Design review of a minibinder against a Paenibacillus VOC domain protein

The binder covered a surface of strands and adjoining loops on a VOC domain-containing protein from Paenibacillus, where hydrophobic side chains lay among charged ones. The 93-residue starting design met this surface mainly through two helices and its N-terminal loop. All structures and outcomes here were computed, and none was confirmed by experiment.

Target sequence: MTNQILIQGIGQVSVPVRNLEASLGFYRDVLGLPVLMAQHNMAILDCGGIHLLLSLPENEEHEGAGSTLYFNVSDIQASFEGLRSQDVSVVGAPHKVGDLGSVEVWLAFFKDPDGNLQALRGEVVKG

Starting binder sequence: SRYAKKLEELSPEEKEEVKESLQIALEMAEEEDPQAGFAYLKVPVSFYYSEEAQRKFAGQFREAARALRRSKEEFLRLFRELLEDLAEHVDEN

In silico complex, binder last:
Amino acid sequence: MTNQILIQGIGQVSVPVRNLEASLGFYRDVLGLPVLMAQHNMAILDCGGIHLLLSLPENEEHEGAGSTLYFNVSDIQASFEGLRSQDVSVVGAPHKVGDLGSVEVWLAFFKDPDGNLQALRGEVVKG
Amino acid sequence: SRYAKKLEELSPEEKEEVKESLQIALEMAEEEDPQAGFAYLKVPVSFYYSEEAQRKFAGQFREAARALRRSKEEFLRLFRELLEDLAEHVDEN
């Protein structure tokens, strides 16, 4: 048998934060993600079975923005209005970005308290 | 089992929707946030442009990405050029 790397999925994604308390509050209370663990320098939330790690950068060389995360929601228009009603820093409005089989793919960008660019992602059944 | 239609499979009306997406990316970058406009653009390009087309534009995407981290003015200039070339590609296919 060959020596294989057998990936079972992504277990965790990181979001760099400078203000852990504010960001933890945002992901917990505004986005509604359950907190699995919290310490003074990091927190882990559950995001649909994938862990979301909020952590302080080790040094200034690691202060760069993380990857944009695309959070699936069932109703992107309603979720976007939820962000706006809570004064989240949104970027523009929801927009269609593509067609995938029987659905339209829509995105709505926003920034978390540390200025990380994130997005809501919705699949909308074609009418 | 799900697949995205590519430019050569689109109706003229659907191609206009793609060009509207390019314009939205530009407006988002100029009026809201350059990083968001750039991130937005990558998605419709990945859905509608062929692998060959994506390779054709890869250098311009890399140059824009580098500029995004250095200078908003340089980024917007490169981004506008990229979007014009992407839109021309829609008309050619």

Each round was compared with the parent sequence, the best design up to that point. Swaps always refer to binder residues.

Round 1. Changing phenylalanine 47 to leucine, in the second helix, left predicted binding essentially unchanged. The ring had lain across the target's Gly98, Asp99, Leu100 and Val105, whereas leucine reached only Gly98. The binder's Tyr48 also lost its hydrogen bond to the side chain of target Asp99. These contacts appeared dispensable, and the starting design remained the parent.

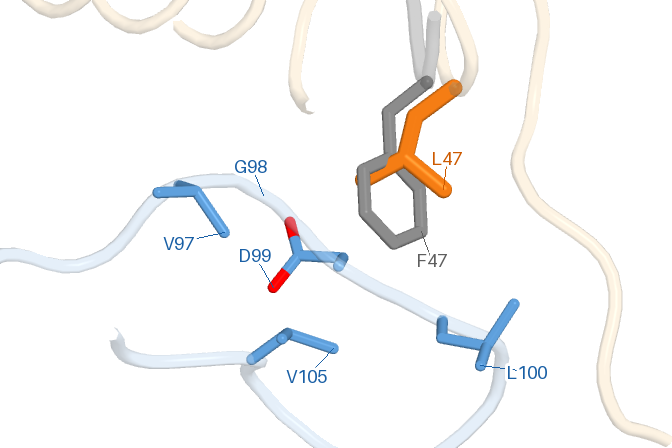
Phenylalanine 47 to leucine near target Gly98, Asp99, Leu100 and Val105, with the old side chain gray, the new one orange and target residues blue. The close-ups each come from a single predicted structure, whose polar contacts are dashed; some don't hold up in repeat predictions, and the text doesn't count them.

Round 2. Tyrosine 3 to histidine, together with tyrosine 48 to phenylalanine, came out behind in the prediction. In the N-terminal loop, position 3 lost its backbone hydrogen bond to target Gly101. In the second helix, Phe48 rested against target Val97, Gly98 and Asp99 but lacked the hydroxyl, and both hydrogen bonds to Asp99 disappeared. Either loss could have contributed, and neither swap was kept.

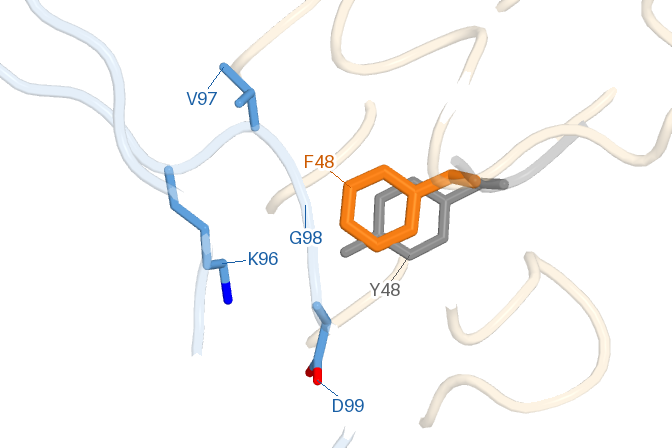
Tyrosine 48 to phenylalanine beside target Val97, Gly98 and Asp99.

Round 3. With tyrosine 40 to phenylalanine, in the second helix, predicted affinity increased. The ring kept its contacts with the target's His95, Val97 and Phe109, giving up only a hydrogen bond to the backbone of Lys96. A hydroxyl sheds water on entering an interface, and in this largely hydrophobic spot its bond may not have repaid that cost. Phe40 was carried forward.

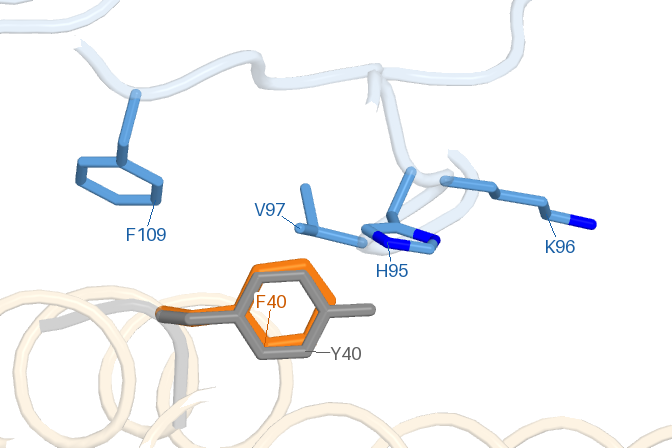
Tyrosine 40 to phenylalanine among target His95, Lys96, Val97 and Phe109.

Round 4. Predicted binding was much weaker after alanine 4 to arginine and alanine 39 to tryptophan, and the pair was dropped. Ala4 had only grazed target Asp99 and Leu100, while Ala39 had sat against target Phe109. The variant could not be placed reliably, so its contacts were unknown. Crowding by tryptophan was plausible but could not be separated from the other swap.

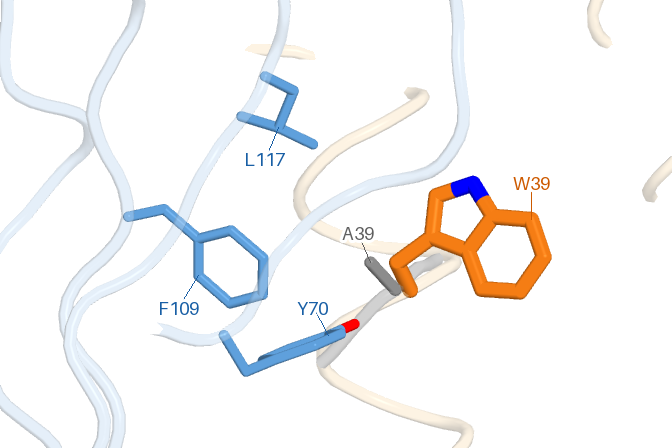
Alanine 39 to tryptophan near target Tyr70, Phe109 and Leu117.

Round 5. Tyrosine 3 to arginine with phenylalanine 47 to leucine improved predicted binding, and both entered the parent sequence. Arg3 preserved the backbone hydrogen bond to target Gly101, and Leu47 again touched only Gly98. The leucine had been neutral in round 1, which pointed toward the arginine, although that test used an earlier parent. No new contact explained the gain.

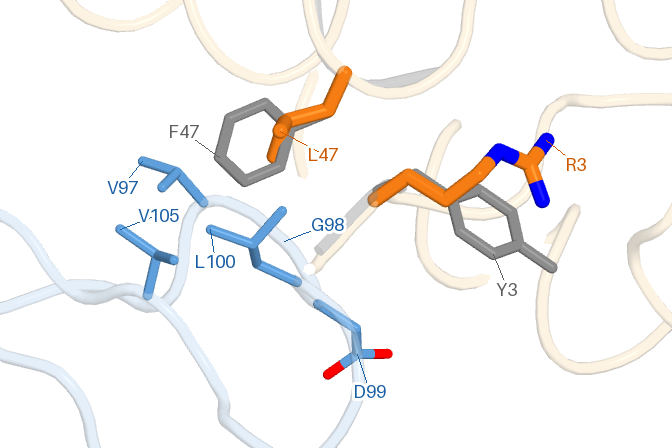
Phenylalanine 47 to leucine and tyrosine 3 to arginine, with target Val97, Gly98, Asp99, Leu100 and Val105.

Round 6. Swapping arginine 3 to valine and glutamine 35 to isoleucine reduced predicted binding, so the parent stood. Ile35, in the second helix, touched target Leu117 just as glutamine had. Val3 lost the backbone bond to target Gly101, as histidine had in round 2. The side chain here may influence how the loop presents its backbone, though both losses came with a second swap.

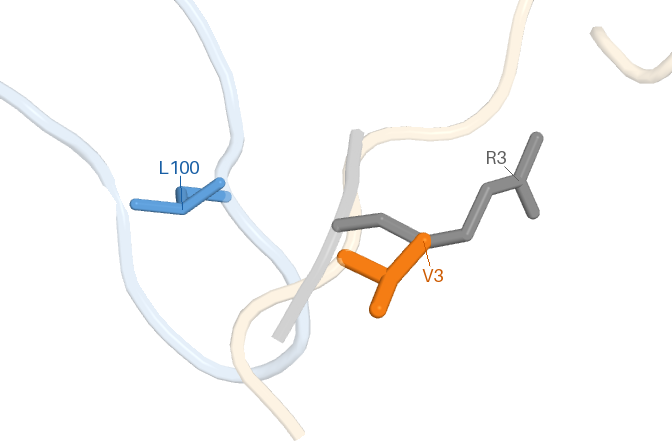
Arginine 3 to valine beside target Leu100.

Round 7. Glutamate 32 to leucine, in the first helix, came out level in the prediction and was not adopted. Glutamate had touched the target's loop residues Val91 and Gly92. Leucine kept only Val91, and the binder's Met28 lost contact with that valine. Extra hydrophobicity at this edge brought no evident benefit.

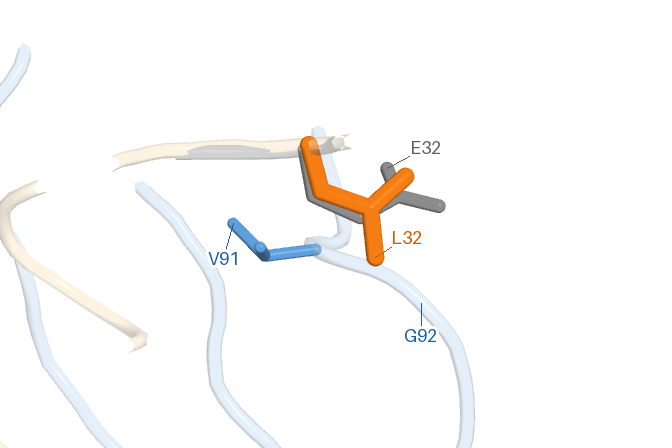
Glutamate 32 to leucine next to target Val91 and Gly92.

Round 8. Predicted affinity fell sharply with alanine 39 to glycine and phenylalanine 40 to tyrosine, and both were discarded. Without its methyl group, position 39 hardly reached target Phe109. Tyr40 made hydrogen bonds to the backbone of target Ala93 and Leu107, but these did not rescue the design. Tyrosine had already trailed phenylalanine in round 3, and glycine, which tends to destabilize helices, may have added to the penalty.

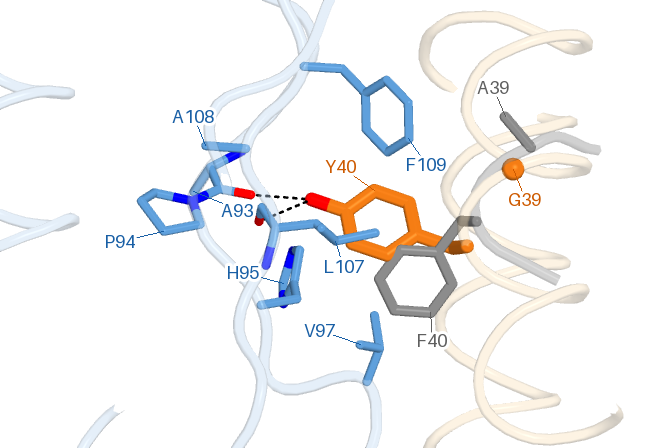
Phenylalanine 40 to tyrosine and alanine 39 to glycine, with target Ala93, His95, Val97, Leu107 and Phe109.

Round 9. Alanine 36 to arginine came out far behind in the prediction and was set aside. This second-helix alanine had nestled among the target's Val91, Phe109 and Leu117, and the variant had no dependable binding position. A long, charged side chain was probably a poor fit for so close and hydrophobic a space.

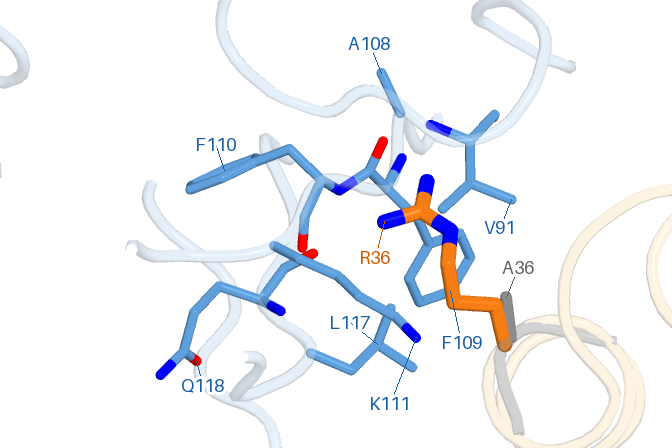
Alanine 36 to arginine, laid onto the parent's pose, near target Val91, Phe109 and Leu117.

Round 10. After glutamate 17 to threonine, in the first helix, predicted binding was weaker, and the parent was retained. Glutamate had formed a salt bridge with target Lys96 while lying near the like-charged Asp99. The short, neutral threonine only brushed Lys96. Removing a negative charge near that lysine may have cost more than any relief from repulsion.

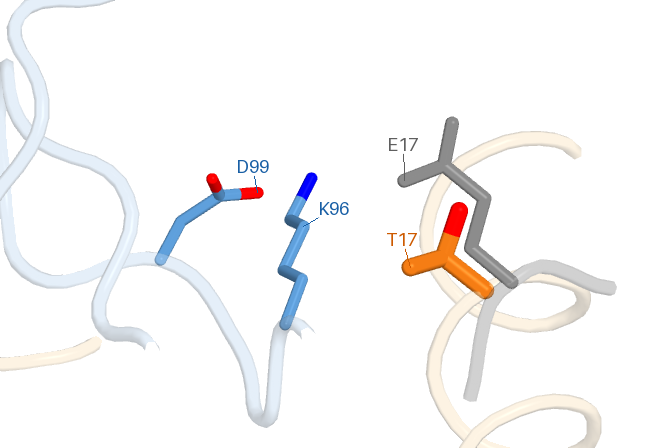
Glutamate 17 to threonine near target Lys96 and Asp99.

Round 11. Alanine 4 to methionine combined with glutamate 17 to aspartate greatly reduced predicted binding. Met4 gained a contact with target Leu100. Asp17 kept the charge but, being one carbon shorter, lost the salt bridge to target Lys96 and found no lasting partner. This round alone could not apportion the loss, and neither swap was kept.

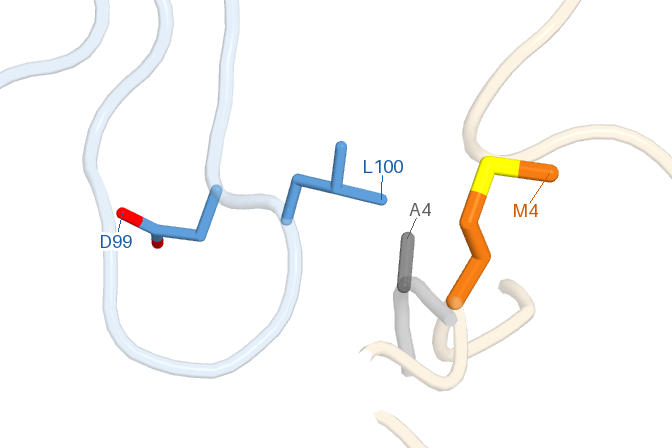
Alanine 4 to methionine beside target Asp99 and Leu100.

Round 12. On its own, alanine 4 to arginine decreased predicted affinity and was not retained. Like methionine, arginine reached target Leu100, while the binder's Met28 lost touch with target Val91. Larger residues may have shifted the N-terminal loop unfavorably, though the contacts gave no clear cause. The decline was milder than in round 4, suggesting that Trp39 had added to that loss.

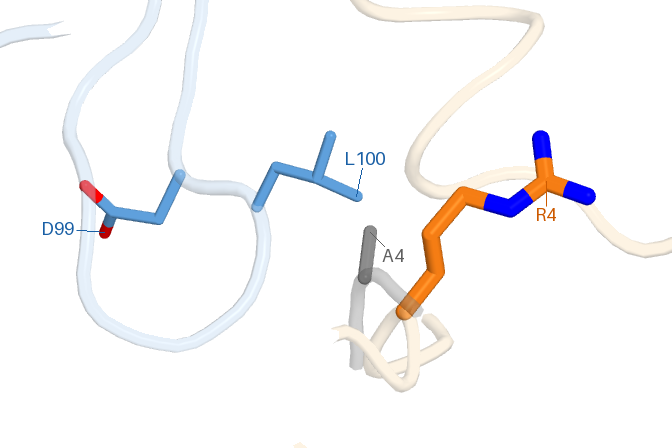
Alanine 4 to arginine beside target Asp99 and Leu100.

Round 13. The pairing of arginine 2 to phenylalanine and proline 44 to tyrosine fell far behind in the prediction and was dropped. Phe2 still touched target Leu100 but could not form the salt bridge to Glu123. Tyr44, in the second helix, lay against target Val97, which proline had scarcely reached, while the binder's Leu47 lost target Gly98. Either ring might have disturbed the fit.

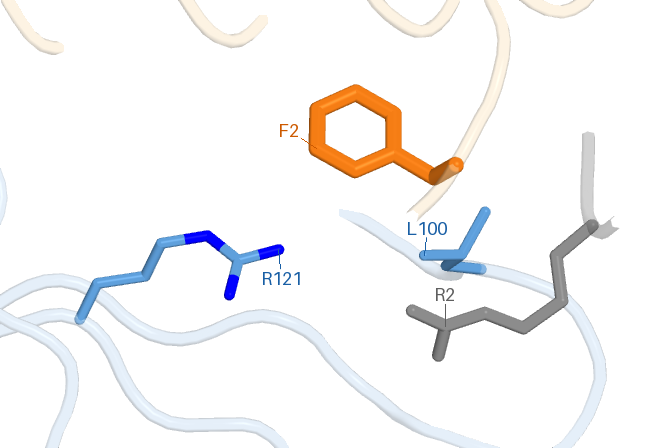
Arginine 2 to phenylalanine near target Leu100 and Arg121, with the old binder laid onto the new pose.

Round 14. Aspartate 33 to valine with glutamine 35 to lysine made predicted binding much weaker, leaving the parent in place. In the loop between the helices, Val33 touched target Val91 and Lys111 but lost aspartate's salt bridge to that lysine. Lys35 kept the contact with target Leu117 and added a hydrogen bond to the backbone of Gly66. Trading an acid for a base near Lys111 was a plausible cause, but neither swap was tested alone.

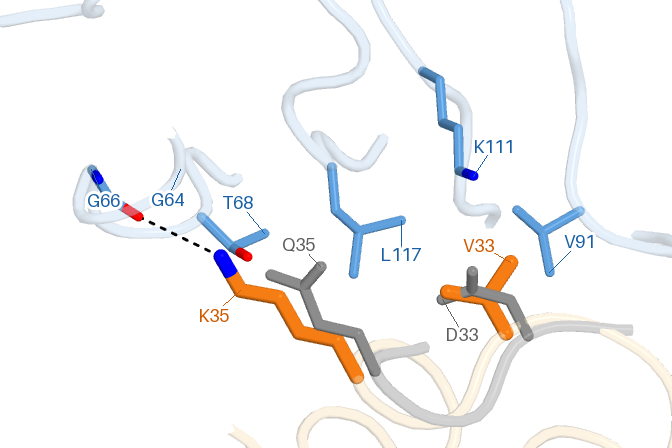
Aspartate 33 to valine and glutamine 35 to lysine, with target Gly66, Val91, Lys111 and Leu117.

Round 15. Proline 44 to leucine came out ahead in the prediction and joined the parent sequence. Leucine settled against target Val97, which proline had only skimmed. The binder's Phe40 gained contact with target Lys96, and its Val43 with target Tyr70 and Leu107. Removing a proline may have let the helix seat more closely. Tyrosine had also reached Val97 in round 13, so leucine's smaller, flexible shape may have mattered, unless Phe2 caused that earlier loss.

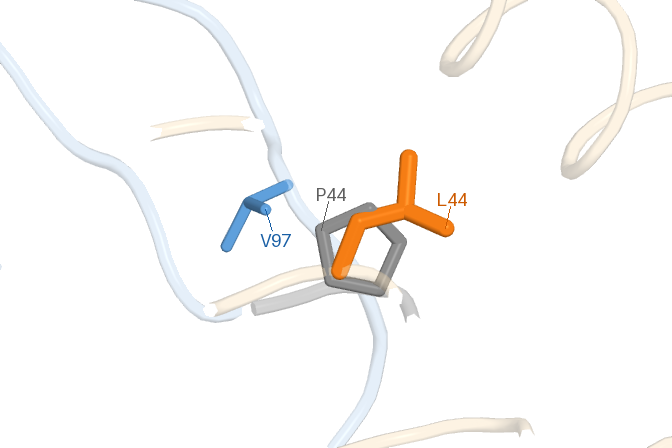
Proline 44 to leucine next to target Val97.

Round 16. Glutamate 17 to aspartate, this time alone, left predicted affinity about the same and was not adopted. The salt bridge to target Lys96 vanished again, so its loss could not by itself explain round 10. A nearby negative charge may have been enough. The result also cast suspicion on Met4 in round 11, although the parent had since changed.

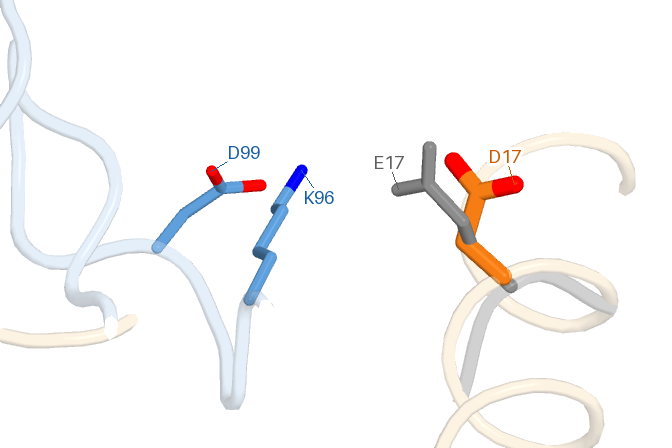
Glutamate 17 to aspartate near target Lys96 and Asp99.

Round 17. Predicted binding dropped steeply with phenylalanine 40 to leucine and valine 43 to glutamate, and neither was kept. Leu40 retained only faint contact with target Val97 and Phe109, losing His95 and Lys96. Glu43 hardly met target Tyr70, Val97 and Leu107, against which valine had fitted. Together the swaps probably emptied the hydrophobic center of the interface and brought an unpartnered charge to it.

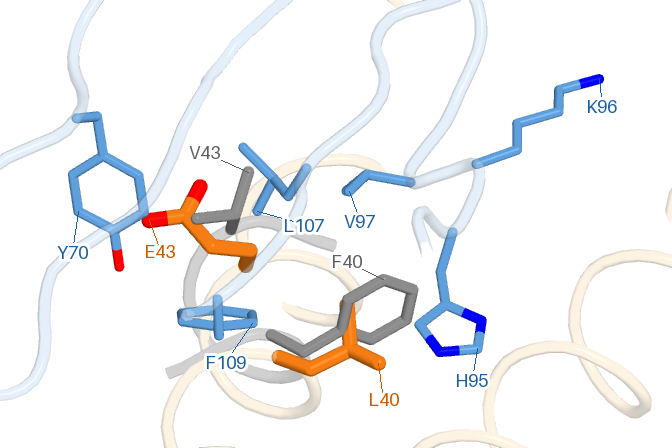
Phenylalanine 40 to leucine and valine 43 to glutamate, with target Tyr70, His95, Val97, Leu107 and Phe109.

Round 18. For alanine 36 to leucine, predicted affinity decreased greatly, and the alanine stayed. As with arginine, no reliable complex emerged. Leucine should have suited the hydrophobic character of the target's Val91, Phe109 and Leu117, so the two results together suggested that size was the limit.

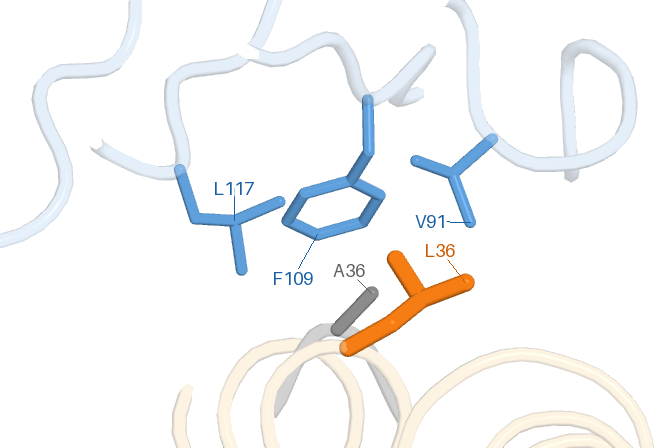
Alanine 36 to leucine among target Val91, Phe109 and Leu117.

Round 19. Arginine 2 to methionine made no appreciable difference to predicted binding, and the parent was kept. Methionine lost the salt bridge to target Glu123, but it also removed a positive charge near target Arg121 and gained contact with Leu100. These effects may have cancelled, and the salt bridge did not appear essential.

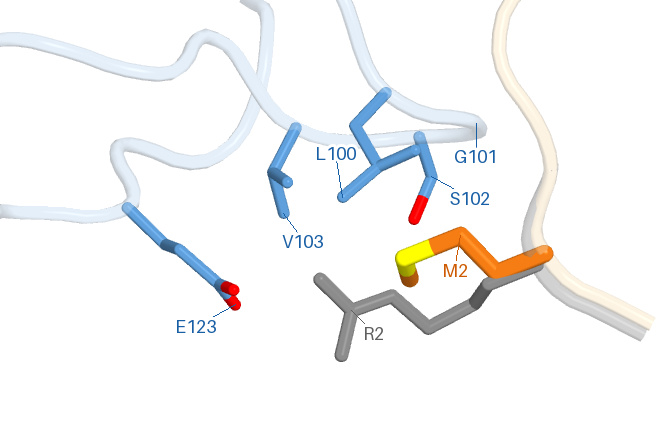
Arginine 2 to methionine near target Leu100, Val103 and Glu123.

The best design was the one from round 15, carrying tyrosine 3 to arginine, tyrosine 40 to phenylalanine, proline 44 to leucine and phenylalanine 47 to leucine. Its predicted binding was far stronger than that of the starting design, and its interface was modelled with confidence.

Final binder sequence: SRRAKKLEELSPEEKEEVKESLQIALEMAEEEDPQAGFAFLKVLVSLYYSEEAQRKFAGQFREAARALRRSKEEFLRLFRELLEDLAEHVDEN

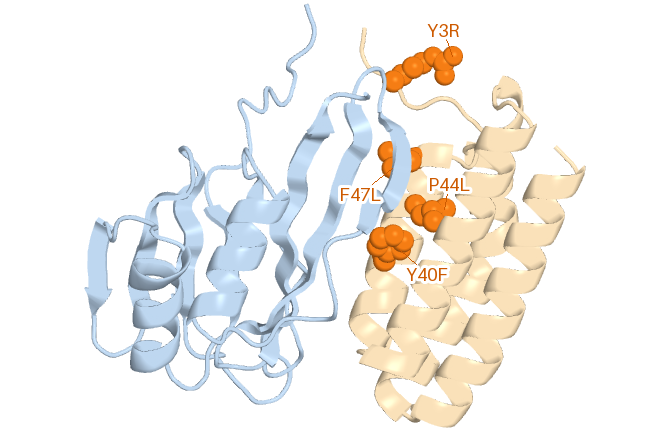
The whole final complex, with the target pale blue, the binder pale orange and the side chains that differ from the start as orange spheres.

The predictions favored a binder whose second helix lay close against the target's Val91, Val97, Leu107, Phe109 and Leu117. On the binder, that meant alanine at 36, phenylalanine rather than tyrosine at 40, and leucine rather than proline at 44. Alanine at 39 and valine at 43 also looked worth keeping, though they were changed only in paired swaps.

Around that center, the favored designs had an acidic residue at 17 near target Lys96 and a small one at 4. On less direct evidence, they also kept Asp33 paired with target Lys111, Tyr48 bonded to the backbone of target Asp99, and a backbone bond from position 3 to target Gly101. Positions 2, 32 and 47 each tolerated a hydrophobic replacement without a predicted gain. The clearest thing to avoid was bulk at 36, followed by larger residues at 4, loss of the charge at 17, and polar groups in the hydrophobic center, even those that could form a hydrogen bond.